Substitutions in a nanobody designed against a bacterial heme-binding protein

Target heme-binding protein: MYERLATITDAFAQELLDATVTRAEARGQRSAICIVDAAGELKAFRRMDGAAKLAVQISQDKAYTAVAFGMPTHAWHDFIKDDPPLRDGIVHTARLVVFGGGYPLAVGGEIIGAIGVSGGHYTDDMAVAEAAVELITDRTSALA

Starting nanobody: EVQLVESGGGLVQAGGSLRLSCVASGIDIKPSFLAWYRQPPGNERDWVATIGTSSTSYADSVKGRFTVSRDNAKNTLYLQMNSLEPEDTATYYCWDLYGNIWGQGTLVTVSS

Here is the predicted structure of the unmutated complex.
């Protein structure tokens, strides 16, 4: 038996990437920006000049975490903060990021991929990444 | 059980105002991306407004007239609708992007 998985196209991933870069530039942030497909595989990536080396991996892990759990990476802290075994243990899970900057990308309730942004404080990464979420939300309305 | 419940709809004359509420239960809206959609009679559902943790955005048809806001402590999303026109007549739905949850809708009728 099998499941079908709707996933982001390369053309739309590039549109989201461009919108996210534009917001990063407007905010004076040098970011690494990663888009993964619905399976969590790398679909598109941009390292802006001046983005920190560690931001490359963190942006990818944020995108992966978001698609893998179906929730934004900033949701993790409230989920785990009052559960010491989980809080203390889960951060050792490879690729898991429990702070902001990763967002699922969804159309009509289906997650088709995710975006991850790193390069500043995680609250700034969130503001930059939300450019992509805004665009997909607006584009979904146009398609309905 | 996870639910979104809209309220505040009704009949209003053109030029009037309404404030819609959407109360969530069973989920925490604080980390989420929330939106208002509307479905005019006999038509497809249209996006109205979105509110994230750091951003808001609006459809061109409602910019300057509608304001989306949220009260995380009350787990509630709001839509303030001003300068209403007959073309704003629709059933309004709130939506939680990441929970993929829709409310049952609240009807807004704007008479000329």
């Amino acid at each position: 038996m099998y499941e079908r998985l709707a996933t982001i196209t390369d053309a739309f991933a590039q549109e989201l990437l461009d919108a996210t870069v534009t917001r990063a530039e407007a905010r004076g942030q040098r970011s690494a920006i990663c888009i993964v497909d619905a399976a969590g595989e790398l679909k598109a990536f941009r390292r802006m000049d001046g983005a920190a080396k560690l931001a490359v991996q963190i942006s990818q892990d944020k995108a992966y975490t978001a698609v893998a759990f179906g929730m934004p990476t900033h949701a993790w802290h409230d989920f785990i903060k009052d559960d010491p075994p989980l809080r203390d243990g889960i951060v050792h899970t490879a690729r898991l990021v429990v702070f902001g900057g990763g967002y699922p990308l969804a159309v009509g309730g289906e997650i088709i991929g995710a975006i991850g942004v790193s390069g500043g404080h995680y609250t700034d990464d969130m503001a930059v990444a939300e450019a992509a979420v805004e665009l997909i939300t607006d584009r979904t309305s146009a398609l309905a | 059980e996870v639910q979104l419940v809209e309220s505040g709809g009704g009949l209003v004359q053109a030029g009037g105002s309404l404030r819609l509420s959407c109360v969530a239960s069973g989920i925490d809206i604080k980390p989420s991306f929330l939106a208002w959609y509307r479905q005019p009679p006999g038509n497809e559902r249209d996006w109205v407004a979105t509110i994230g943790t750091s951003s808001t955005s609006y459809a061109d048809s409602v910019k300057g007239r509608f304001t989306v806001s949220r009260d995380n402590a009350k787990n509630t999303l709001y839509l303030q609708m001003n300068s209403l026109e007959p073309e704003d007549t629709a059933t309004y739905y709130c939506w939680d992007l990441y929970g993929n949850i829709w409310g049952q809708g609240t009807l807004v009728t704007v008479s000329s």

The site comprised a target helix bearing M126, E130, V133, E134 and T137, a strand around P104, and a helical patch at H74, A75 and D78. Initially, binder CDR2 hydrogen-bonded to the two glutamates, CDR3 lay against the strand, and K30 in CDR1 formed a salt bridge with target D78. Residues are numbered sequentially along each chain, without an antibody numbering scheme. All structures and binding effects were computed, and none was tested experimentally.

The P31->Y variant was retained, with much stronger predicted binding. In CDR1, proline had touched target A75 and made a backbone hydrogen bond to H74. Tyrosine packed against target H74, A75 and D78 and hydrogen-bonded to D78, suggesting that the larger side chain covered this patch better. This variant became the working design.

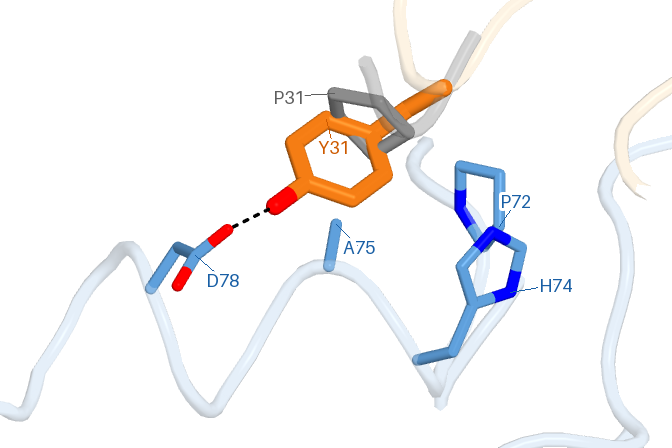
P31->Y near target H74, A75 and D78, with the old side chain gray, the new one orange and target residues blue. These views use one predicted model apiece and draw its polar contacts as dashes; the discussion ignores those that don't recur across predictions.

All told, the T50->Y variant was predicted to bind far more weakly. The CDR2 threonine had packed against and hydrogen-bonded to target T137. Tyrosine gave no reliable binding geometry, possibly because its ring lacked room.

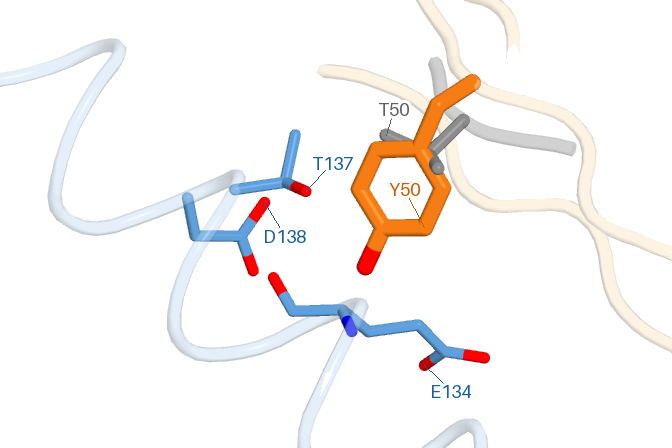
T50->Y near target E134, T137 and D138.

The computed effect of Y98->F on binding was strongly negative. The CDR3 tyrosine had contacted target P72, P104 and A106 and hydrogen-bonded to the P104 backbone. The variant could not be placed with confidence, which implicated the missing hydroxyl.

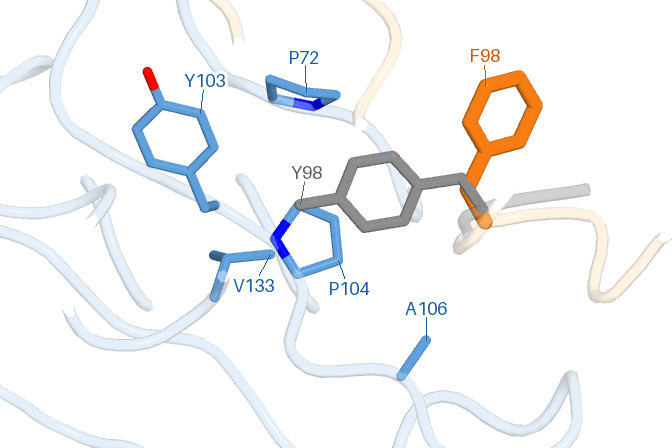
Y98->F superimposed on the earlier pose, near target P72, P104 and A106.

Together, Y31->I and S55->R were predicted to disfavor complex formation severely. They removed side chains that had hydrogen-bonded to target D78 and, from CDR2, to E130 and E134. No dependable pose emerged, and the two effects could not be separated.

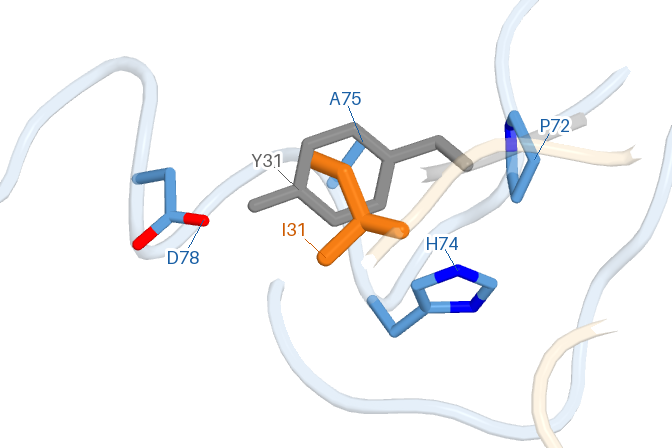
Y31->I near target P72, H74, A75 and D78.

The binder was changed by T53->G and N100->T, and a large predicted impairment followed. Binder T53 had hydrogen-bonded to target H74 and touched M126, while binder N100 had bonded to the target G108 backbone. Losses in either loop might explain why the complex was poorly defined.

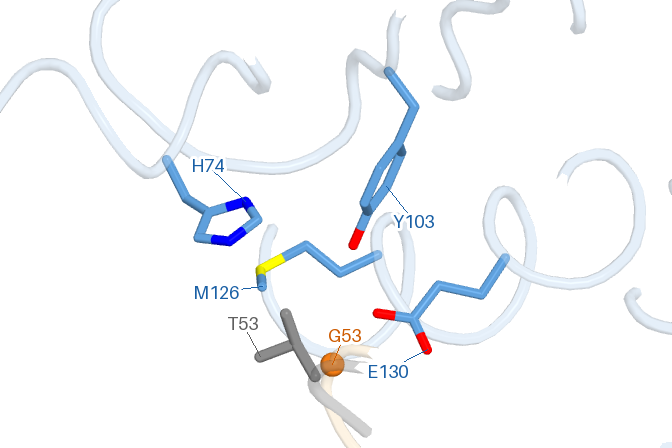
T53->G superimposed on the earlier pose, near target H74, M126 and E130.

Modeling indicated that F33->E with Y98->D greatly weakened the interface, leaving no credible pose. Binder F33 had rested on target Y103, E130 and V133, and binder Y98 on the strand. Two carboxylates probably suited these partly nonpolar surfaces poorly, particularly beside acidic E130.

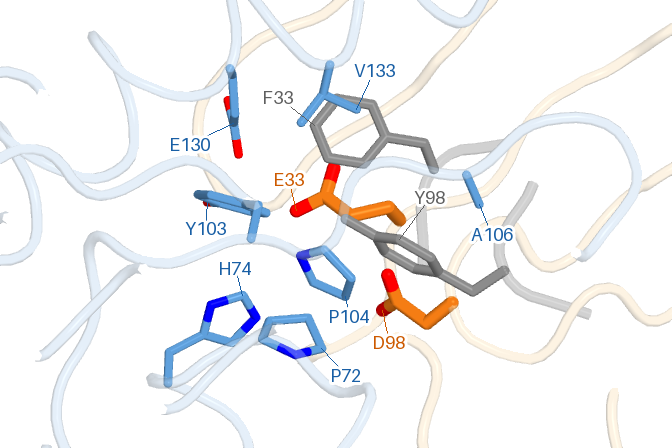
F33->E and Y98->D near target Y103, P104, E130 and V133.

The variant with S55->A and N100->L was dropped, with much weaker predicted binding. Neither new side chain could reproduce the hydrogen bonds from binder S55 to target E130 and E134, or from binder N100 to target G108. Its placement was uncertain, and neither substitution could be singled out.

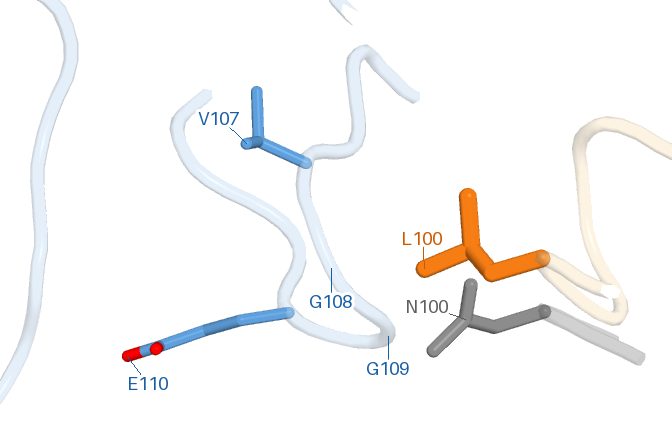
N100->L near target G108 and G109.

Overall, the variant with Y31->K and L97->W was expected to bind far more weakly. It replaced the ring covering target H74, A75 and D78 and enlarged a CDR3 residue that had touched target A106. Lost packing and crowding were both plausible, but no trustworthy pose was available to distinguish them.

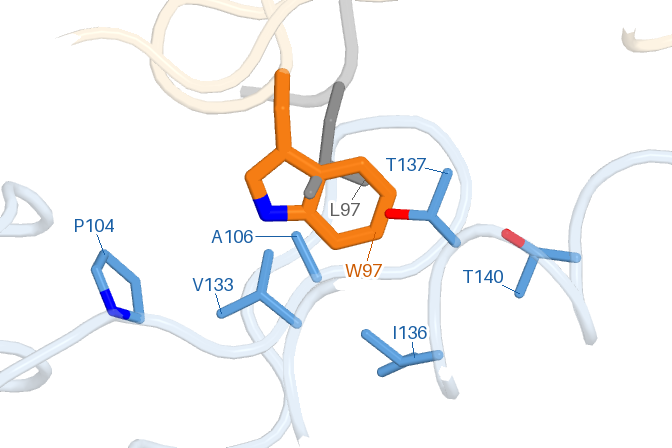
L97->W near target A106, V133 and I136.

The predicted effect of T53->S with S54->A on binding was positive. Binder S53 kept the hydrogen bond to target H74 and packed against that residue instead of M126. Binder A54 gave up a side-chain hydrogen bond to target E130 but touched M126 as well as A127. Both backbone bonds to E130 persisted, so the smaller pair may have seated CDR2 more snugly. Both substitutions entered the working design.

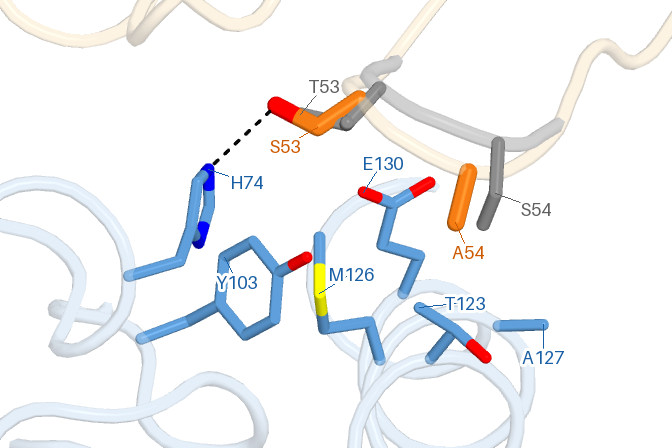
T53->S and S54->A near target H74, M126, A127 and E130.

G99->E was predicted to leave complex formation essentially unaffected. Neither residue made a persistent target contact from this CDR3 position, and glycine was kept.

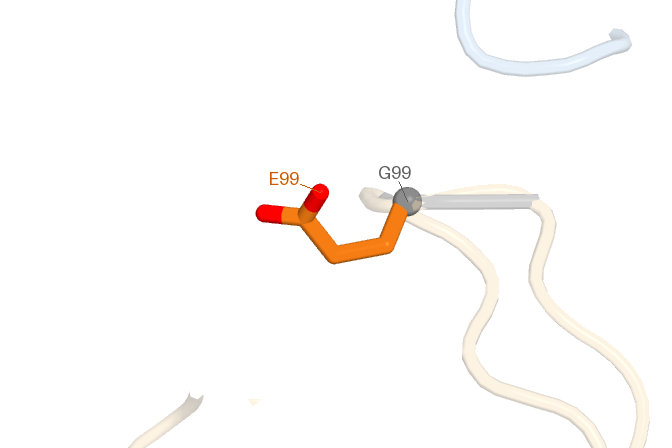
G99->E, with no target residue close enough to draw.

The binder was next changed by Y31->I alone, with little net effect on predicted binding. Isoleucine touched only target A75, giving up the contacts with H74 and D78, and binder D28 now lay near the like-charged target D78. The tyrosine hydrogen bond therefore appeared dispensable, although tyrosine was kept. This also cast suspicion on S55->R in the earlier pair, albeit in a different background.

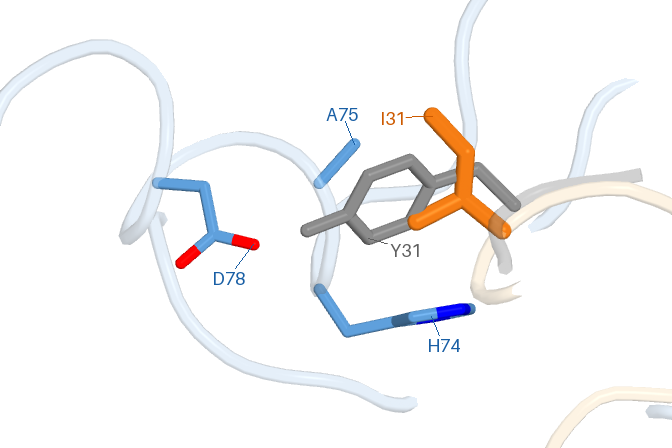
Y31->I near target H74, A75 and D78.

In the model, Y98->F greatly weakened the interface of the updated working design. Phenylalanine packed against target P72 and P104 but lacked the A106 contact and the hydrogen bond to the P104 backbone. A ring alone was apparently insufficient to anchor CDR3 on the strand.

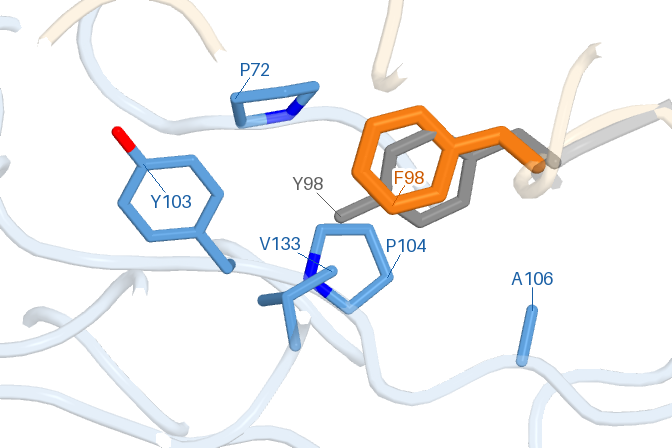
Y98->F near target P72, P104 and A106.

The L97->T variant was set aside, with weaker predicted binding. Leucine had lain among target A106, V133 and I136, whereas threonine touched only T137. New binder contacts with target S141 and A144 seemingly did not compensate for leaving this hydrophobic patch and for lost framework contacts.

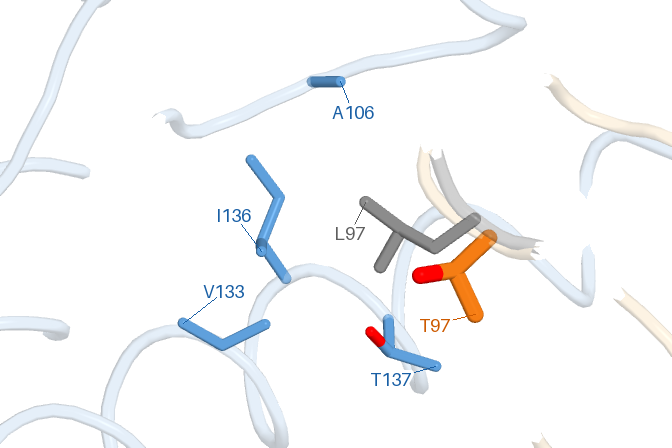
L97->T near target A106, V133, I136 and T137.

On balance, the Y31->K variant was computed to bind far more weakly. Lysine retained only the contact with target A75 and formed no salt bridge with D78. Isoleucine had been tolerated with that same lone contact, so the local contacts did not explain the difference. A charge beside binder K30 may have been unfavorable.

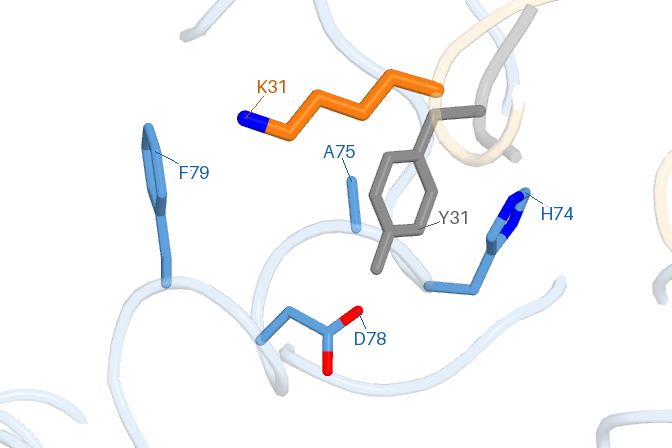
Y31->K near target H74, A75, D78 and F79.

The modeled effect of L97->N on binding was negative. Asparagine hydrogen-bonded to target T137 but abandoned A106, V133 and I136, and binder framework residues Y37 and W47 lost contacts. As with threonine, a polar side chain seemed a poor exchange for hydrophobic packing.

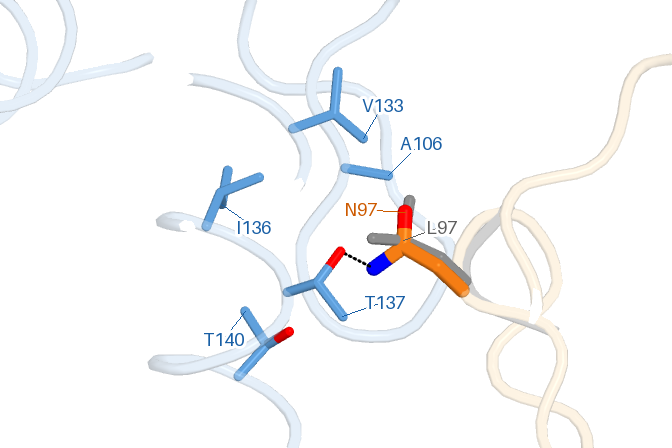
L97->N near target A106, V133, I136 and T137.

F33->I combined with T50->Y was predicted to favor complex formation. Binder F33 had covered target E130, V133, E134 and T137, whereas isoleucine contacted Y103 and V133. Binder Y50 took over the helical surface, trading the threonine's hydrogen bond to target T137 for one to E130, and binder W47 gained a bond to T137. Since T50->Y alone had been strongly unfavorable, the smaller residue 33 plausibly made room for the ring, although the intervening CDR2 changes may also have mattered. Both substitutions were carried forward.

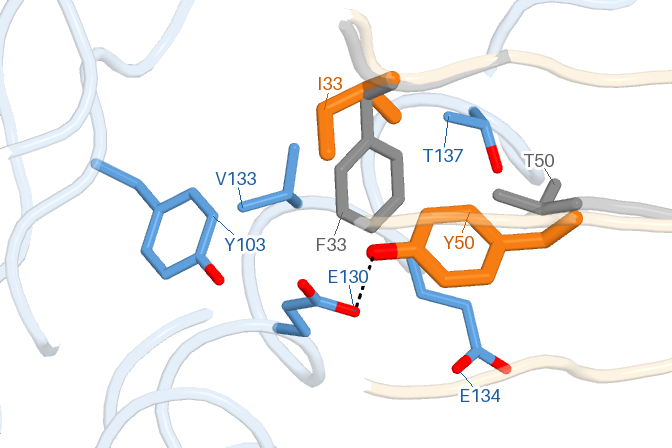
F33->I and T50->Y near target Y103, E130, V133, E134 and T137.

The binder was changed by A54->V and Y98->R, and predicted binding was impaired. Valine kept the alanine's contacts and added packing against target E130. Arginine left target P104 and A106 to touch I111 and hydrogen-bond to the G109 backbone. Loss of the tyrosine was the likelier cause, given the phenylalanine results, but it was not isolated here.

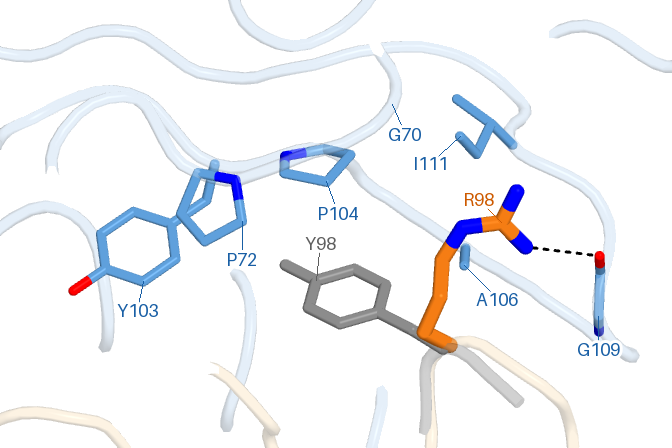
Y98->R near target P104, A106, G109 and I111.

The best design carried P31->Y, F33->I, T50->Y, T53->S and S54->A. Its interface was modeled with confidence, and its predicted binding was far better than that of the starting nanobody.

Final nanobody: EVQLVESGGGLVQAGGSLRLSCVASGIDIKYSILAWYRQPPGNERDWVAYIGSASTSYADSVKGRFTVSRDNAKNTLYLQMNSLEPEDTATYYCWDLYGNIWGQGTLVTVSS

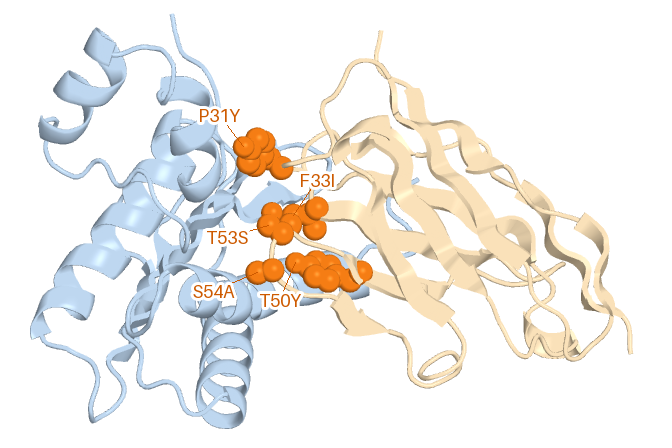
The final complex, with the target pale blue, the binder pale orange and side chains that differ from the start as orange spheres.

Along the target strand and the neighboring hydrophobic patch, the predictions favored tyrosine at binder position 98, bonded to the target P104 backbone, and leucine at 97, against target A106 and V133. At binder position 31, tyrosine or isoleucine suited the surface around target A75, beside the salt bridge from binder K30 to target D78. On the E130 helix, they favored binder Y50 paired with I33, and the small S53 and A54 pair, whose backbones joined binder S55 in bonding to target E130. Binder Y37, W47 and W95 extended the interface around target T137. They disfavored removing the hydroxyl at binder position 98, small polar residues at 97, lysine or proline at 31, and tyrosine at 50 alongside F33. Binder S55 and N100 were replaced only in unfavorable pairs, so the case for keeping their hydrogen-bonding side chains remained tentative.